# Substitutions in a nanobody designed against RuvC

The target was the bacterial crossover junction endodeoxyribonuclease RuvC.

Target sequence: MIILGIDPGSRTTGYGLVSVQGKNIEHVDNGSISPSHTSLPQRLQYIYDALTKLIQEYRPDVMALEEIFVAHNVRSAMVLGHARGVAMLCAVNARLILEEYSAREVKQAVVGFGTASKLQIQQMTKSLLKLPEIAAVDAADALAVALCHGQSQHLKERIKKAGGA

Starting nanobody, numbered sequentially along the chain: QVQLQESGGGLVQPGGSLRLSCAASGSISELDIMGWYRQAPGKQREPVAISAADGLALYAEPVKGRFTISRDNAQNKVYLQMNSLKPEDTAVYYCWLYSFFEGSRSWGQGTQVTVSS

In silico complex, binder last:
């Protein structure tokens, strides 16, 4: 199973690809999409094209996203939502399974407790994937949400096999 | 199933030191995290420190700079060196293992640490 994690942003979108087979986890790729356009619509088009290319190249089974927490600021929610909506559209167009995880779920999965700092999550992501160095912030966050899905799906598959025996 | 056994707790004066030890037995993966939680009277169990097999160590904020976690992968042991102990460090300390693929935690029986004059 190949999982595409996305940390959306109109100025920088992080991505991370991991492979999970049984109890084997492997890093596949990671990076950032950083459009230089001043126009938001052109930045979103650039992100769409780049993500579509990534999906065509790696053929992931799932896109994993972190849930948006919206307190009281509609404008901030809209800014966060633009790049996220593009990522979702890419997933739907490619017929990927789309899964969302809370920040707490990602922390719990990667570090084993829900109060971990961002840096602690990034350090553990490096350790779990045996990376030579910590990935860039957005890419490391994208890898972490991909790992969270990998754990969730592995548990679901084990339950199906136990029930289907 | 992983079994965990702690040792090294006790009574110590403020500013003193203790070293906790935990031995793990059973099926242990290189992806498994080992570490320590603590629970003070009337409070929820909280994380203290964790160690990954590659030597990564992560700490809760109240213990940074005072506590040091280390791991002996050959013996499947984890240690917590606790320096500059304060009365607020008084708790039952639990050895802990997090299995990534099981999504589950295993706990030791706990060892009492009391910091009092």
């Amino acid at each position: 199973m190949i999982i595409l994690g996305i940390d959306p942003g109109s100025r920088t979108t992080g991505y991370g690809l991991v492979s999970v087979q049984g109890k084997n986890i492997e890093h596949v790729d990671n990076g950032s999409i950083s459009p230089s356009h001043t126009s938001l619509p052109q930045r979103l088009q650039y992100i769409y094209d780049a993500l579509t290319k990534l999906i065509q190249e790696y053929r992931p089974d799932v896109m994993a996203l972190e849930e948006i927490f919206v307190a009281h600021n509609v404008r901030s929610a809209m800014v966060l939502g633009h790049a996220r909506g593009v990522a979702m559209l890419c997933a739907v167009n490619a017929r990927l399974i789309l899964e969302e995880y809370s920040a707490r779920e990602v922390k719990q999965a990667v570090v084993g407790f829900g109060t971990a700092s961002k840096l602690q999550i990034q350090q553990m992501t490096k350790s779990l994937l045996k990376l030579p160095e910590i990935a860039a912030v957005d890419a490391a966050d994208a890898l972490a949400v991909a790992l969270c899905h990998g754990q969730s799906q592995h548990l679901k598959e084990r339950i199906k096999k136990a029930g289907g025996a | 199933q992983v079994q965990l056994q702690e040792s090294g707790g006790g009574l110590v004066q403020p500013g003193g030191s203790l070293r906790l030890s935990c031995a793990a037995s059973g099926s242990i993966s290189e992806l498994d995290i080992m570490g320590w939680y603590r629970q003070a009277p009337g409070k929820q169990r909280e994380p203290v420190a964790i160690s990954a097999a590659d030597g990564l160590a992560l700490y809760a904020e109240p213990v940074k700079g005072r506590f040091t976690i280390s791991r002996d992968n050959a013996q499947n042991k984890v240690y917590l060196q606790m320096n500059s102990l304060k009365p607020e460090d008084t708790a039952v300390y639990y050895c802990w293992l997090y299995s990534f693929f099981e999504g589950s935690r295993s706990w030791g029986q706990g060892t009492q640490v009391t910091v009092s004059s």

All structures described here were computer models, and every binding outcome was a prediction drawn from them, not a measurement.

1. The first candidate combined I33N in CDR1 with I50F and D54G in CDR2. I33 had rested against target V111 and M124, I50 against F113, and D54 had hydrogen-bonded to S127. The candidate scored below the starting design, which remained the working design. N33 bonded to the target's V111 backbone and F50 still met F113, but G54 had no lasting contact. Losing the aspartate's bond or putting an amide on a nonpolar patch may have been responsible.

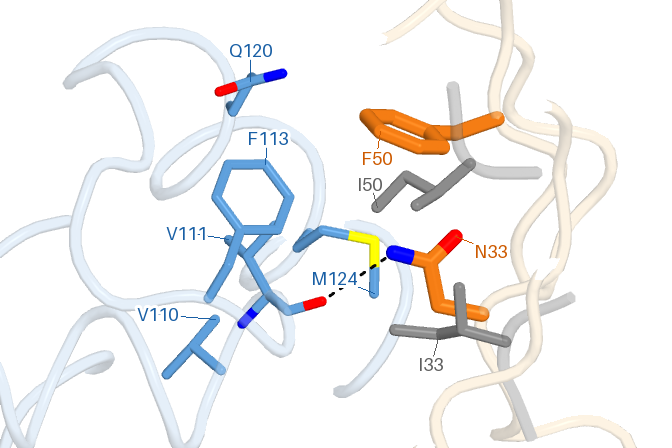
Binder substitutions I33N and I50F near target V111, F113 and M124, with old side chains in gray, new ones in orange and target residues in blue. In every panel, a dashed line is a polar contact in that particular model; only those that persist from model to model count as bonds in the text.

2. F101W enlarged a CDR3 ring that had lain against target K23, I25 and H154. The result was a predicted gain, and this became the working design. The tryptophan kept those partners, reached V20 and hydrogen-bonded to the K23 backbone. An indole offers more surface than a phenyl ring and adds an NH donor, both of which probably suited this site.

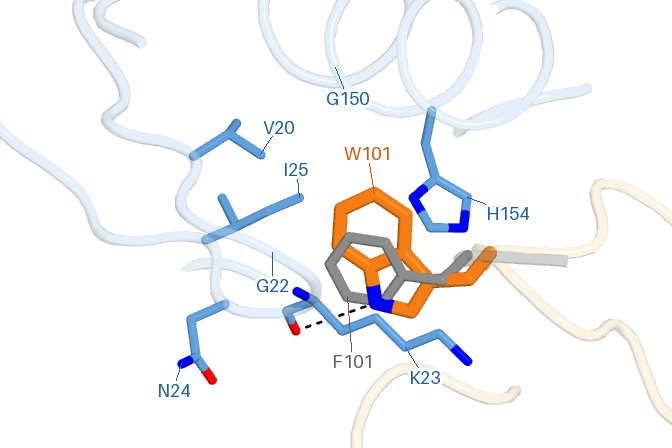
F101W beside target V20, K23, I25 and H154.

3. I28V in CDR1 was paired with F100W in CDR3. I28 had no persistent partner, while F100 touched target Q151 and bonded to it through its own backbone. The pair underperformed in silico and was dropped. W100 extended to target I25 and G150 and bonded to the L147 backbone, but the neighboring W101 lost its bond to K23, suggesting that one large ring had displaced the other.

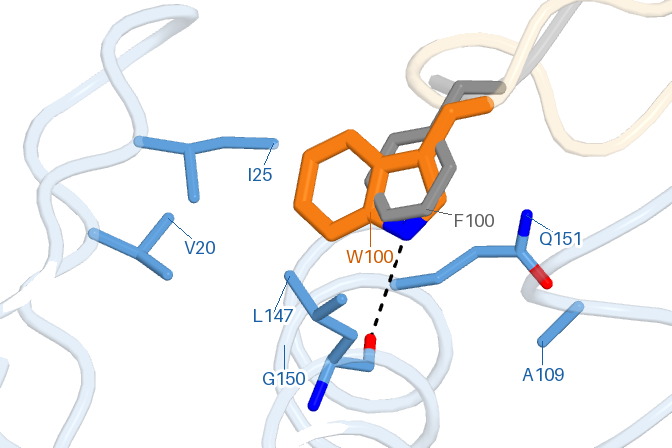
F100W with target I25, L147, G150 and Q151.

4. F100W was next made alone, again replacing the ring that met target Q151. It scored below the working design. W100 lay against target V20, I25 and G150, and W101 again gave up its bond to K23. The valine was therefore not needed for the previous loss, and crowding between the tryptophans remained a plausible cause.

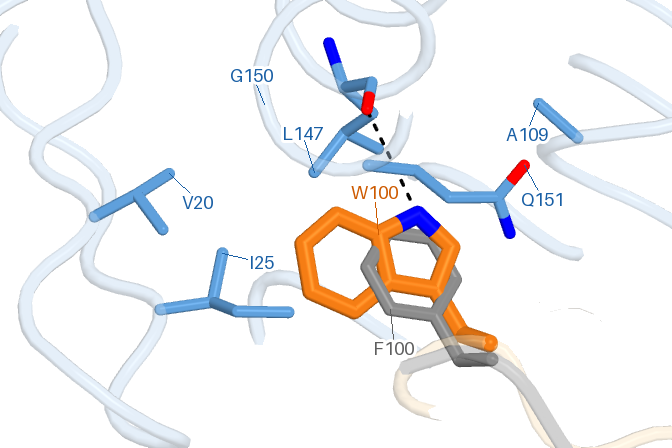
F100W among target V20, I25, G150 and Q151.

5. Y98G, E102D and G103A altered CDR3 together. Y98 had covered target A109 and G112 and hydrogen-bonded to Q151 and the backbone of Q108 and A109. E102 formed a salt bridge with R158, and G103 only grazed Q151 and L155. A large predicted loss followed. D102 kept the bridge and A103 met Q151, but G98 held nothing, making removal of the tyrosine the likeliest cause.

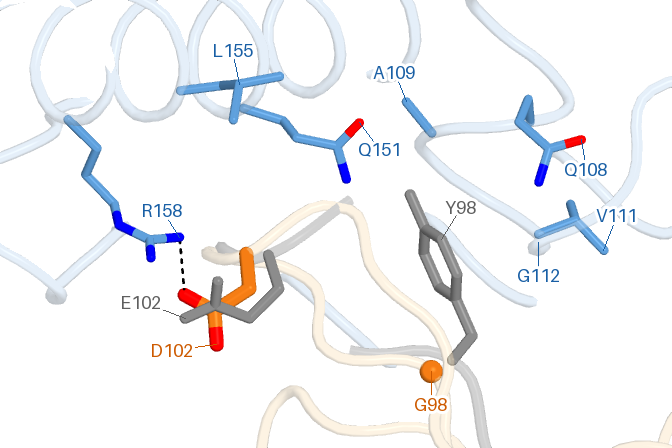
Y98G and E102D near target Q108, A109, Q151 and R158.

6. S29G, at a CDR1 position with no regular target contact, accompanied F100W at the ring beside target Q151. This candidate outperformed the working design in silico and replaced it. W100 now lay against target L128 and L147 and bonded to the A109 backbone, W101 kept its bond to K23, and E102 added a salt bridge to K23. Only the glycine distinguished this candidate from the fourth. It touched no target residue, so its flexibility may have indirectly let W100 settle differently.

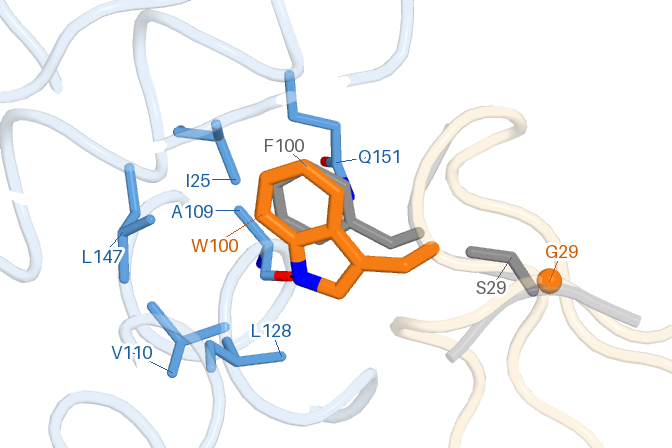
F100W and S29G, shown with target A109, L128, L147 and Q151.

7. E30W and I33W in CDR1 were joined by I50T in CDR2. E30 had formed a salt bridge with target K130, while the isoleucines covered V111, M124 and F113. The candidate scored far below the working design. W30 lay on K130 and W33 spread to V110 and L128, but T50 left F113, and CDR3 lost contacts with target A109 and G112. The added bulk may have unseated neighboring residues, though the threonine could also have contributed.

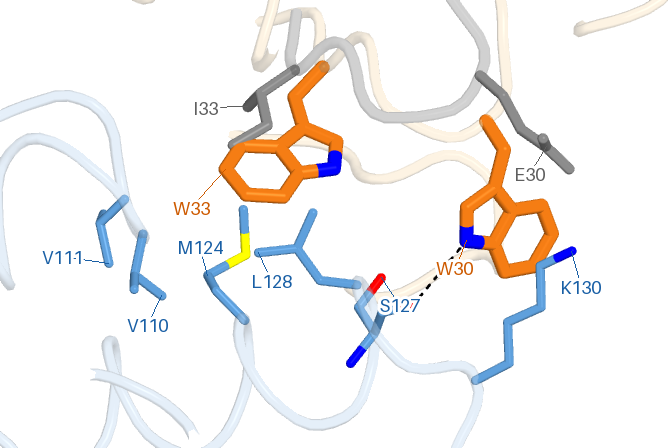
I33W and E30W against target V111, M124, L128 and K130.

8. Y98A was combined with E102D. The tyrosine had engaged target Q108, A109, V111, G112 and Q151, and the glutamate had bridged K23 and R158. The predicted loss was large. A98 made no sustained contact, and the shorter D102 reached R158 but not K23. A methyl group probably could not replace the tyrosine's ring and hydroxyl, although the shortened acid confounded the comparison.

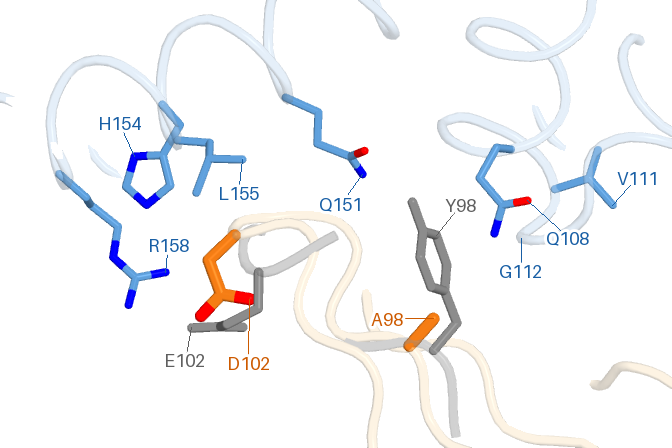
Y98A and E102D with target Q108, G112, Q151 and R158.

9. L56I and L58H in CDR2 came with W100R. The leucines had lined the target helix bearing Q120, Q123, M124 and S127, and W100 had sat against L128, L147 and Q151. This candidate underperformed badly in silico. Its placement on the target was too uncertain for contacts to be read. A positive charge among the target's leucines would plausibly be costly, but no substitution was isolated.

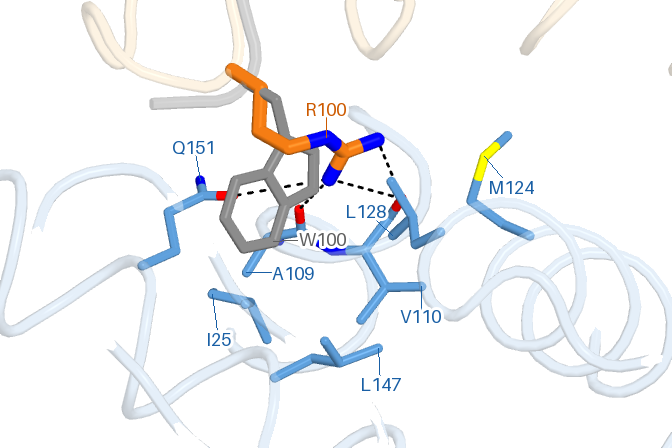
W100R near target A109, L128, L147 and Q151.

10. E30G removed the CDR1 side chain that paired with target K130. The candidate scored about level with the working design and was not adopted. G30 had no lasting partner, so the salt bridge appeared dispensable, as is common for ion pairs exposed to water.

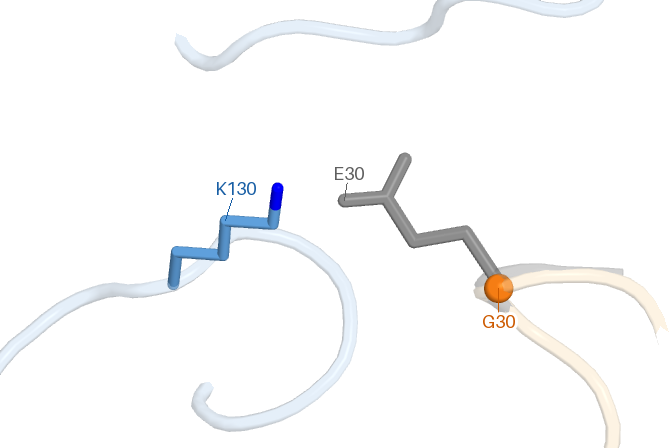
E30G beside target K130.

11. W100F and W101F restored both original phenylalanines while keeping G29. W100 had bonded to the target's A109 backbone and touched L128, and W101 had bonded to the K23 backbone and touched V20. The candidate scored far below the working design. Both smaller rings stayed on the target, but those bonds and contacts disappeared. The glycine evidently did not suffice without the indoles' surface and donors.

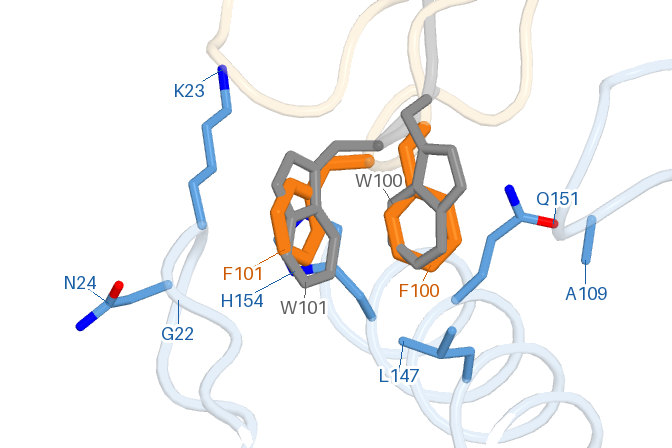
W101F and W100F with target K23, A109, L147 and H154.

12. L56I in CDR2 was paired with W96Y in CDR3. L56 had spanned target Q123, M124 and S127, and W96 had rested on G112 and F113. The outcome was a predicted loss. I56 retained only S127, while Y96 traded its packing for a bond to the G112 backbone, and binder I50 left F113. Reduced nonpolar coverage at either site could account for the result.

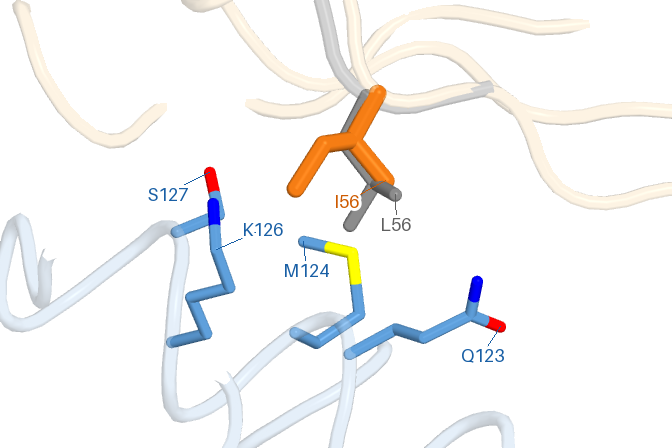
L56I alongside target Q123, M124 and S127.

13. E102M replaced the CDR3 acid that bridged target K23 and R158 with a neutral chain of similar length. It underperformed by a wide margin in silico. M102 touched R158 without any ion pair, W100 shifted from target L128 toward I25, and W101 left V20. The charge probably helped seat the whole loop, besides attracting the basic residues.

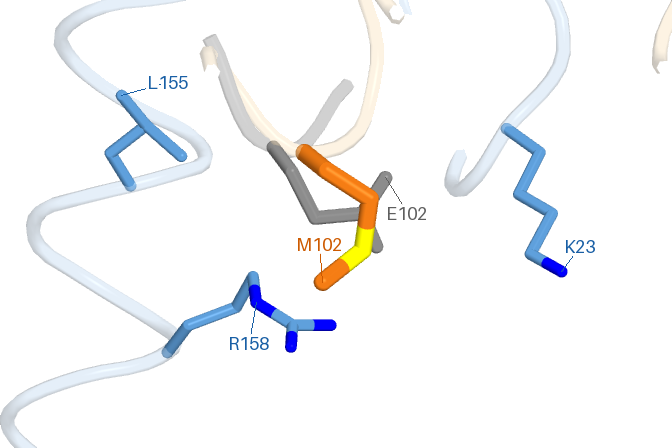
E102M near target K23, L155 and R158.

14. I28V in CDR1 was combined with S99H and R105Q in CDR3. I28 and S99 had no stable partners, and R105 only brushed target Q108 and G112. The candidate brought a predicted gain and became the working design. None of the new side chains made a firm contact, but W100 added a bond to the target's V110 backbone and the backbone of binder Y59 bonded to Q120. An indirect effect on loop shape was possible, though the contacts did not reveal which substitution mattered.

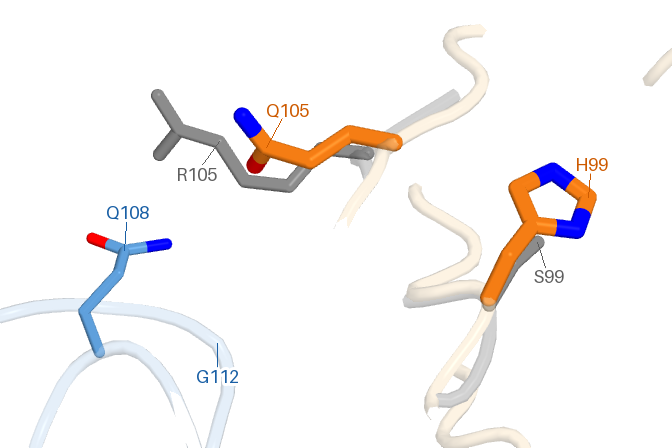
R105Q and S99H with target Q108 and G112.

15. L31T in CDR1 accompanied Y98D and G103S in CDR3. L31 had touched target L128, Y98 had engaged Q151 and the stretch from Q108 to G112, and G103 had lightly met Q151. The candidate scored far below the working design. T31 and S103 kept their partners, but D98 merely skimmed G112. Loss of the tyrosine was again the probable cause, since a short acid can neither cover that surface nor donate to backbone carbonyls.

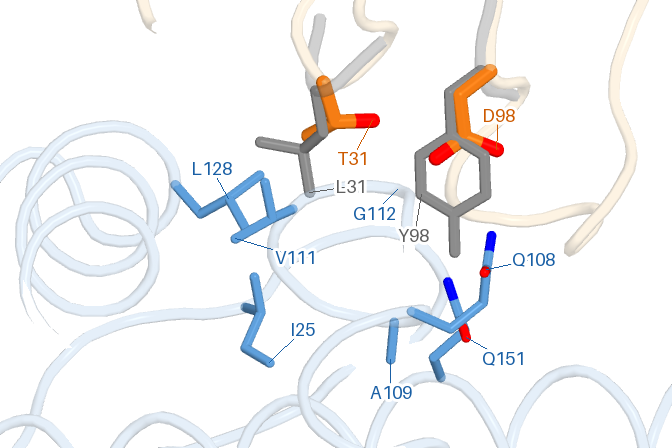
Y98D and L31T near target A109, G112, L128 and Q151.

16. L56W enlarged the CDR2 residue lying across target Q123, M124 and S127. It produced a predicted loss. W56 kept Q123 and M124 but missed S127, while binder L58 left Q123, Y59 lost its bond to Q120, and framework P47 left F113. The indole was probably too bulky to let the loop lie close to this helix.

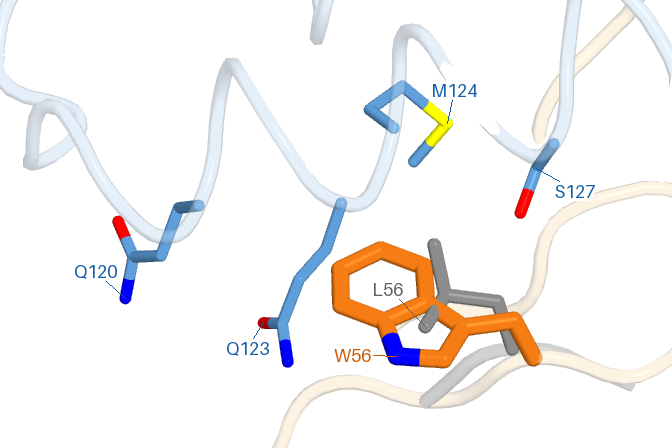
L56W against target Q120, Q123, M124 and S127.

The best design overall was candidate 14, which carried I28V, S29G, S99H, F100W, F101W and R105Q. It scored far above the starting nanobody, and its interface was modeled with confidence.

Final sequence: QVQLQESGGGLVQPGGSLRLSCAASGSVGELDIMGWYRQAPGKQREPVAISAADGLALYAEPVKGRFTISRDNAQNKVYLQMNSLKPEDTAVYYCWLYHWWEGSQSWGQGTQVTVSS

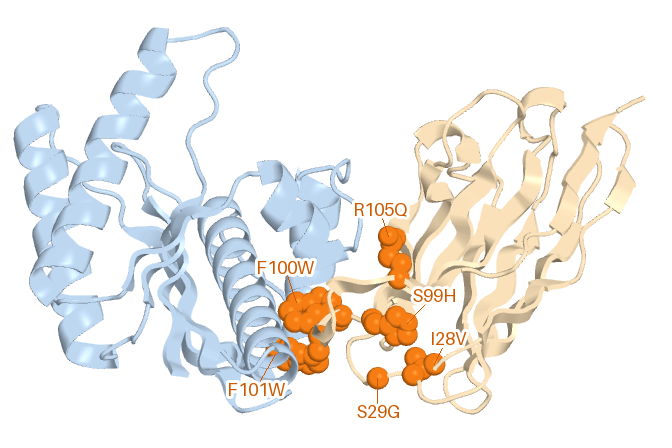
The final complex, with the target in pale blue, the binder in pale orange and side chains that differ from the start as orange spheres.

Against RuvC, the predictions favored a CDR3 built on aromatic side chains that also donate hydrogen bonds. Tryptophan suited binder position 101, beside target V20, K23, I25 and H154. Tryptophan at 100 helped only in the presence of G29, where it lay against target L128 and L147. Y98 appeared to anchor the loop at target Q151 and the Q108 to G112 segment, and every candidate that replaced it fared far worse, though always with other substitutions present. Position 102 favored glutamate, within reach of target K23 and R158, whereas the salt bridge from binder E30 was expendable.

Elsewhere, the models favored keeping leucine at binder position 56, along target Q123, M124 and S127. Less direct evidence supported retaining I33, I50 and W96 over the target's V111, G112, F113 and M124 patch, and D54 beside S127. The changes to avoid, on these predictions, were a small residue at 98, loss of the charge at 102, a return to phenylalanine at both 100 and 101, and extra bulk at 56.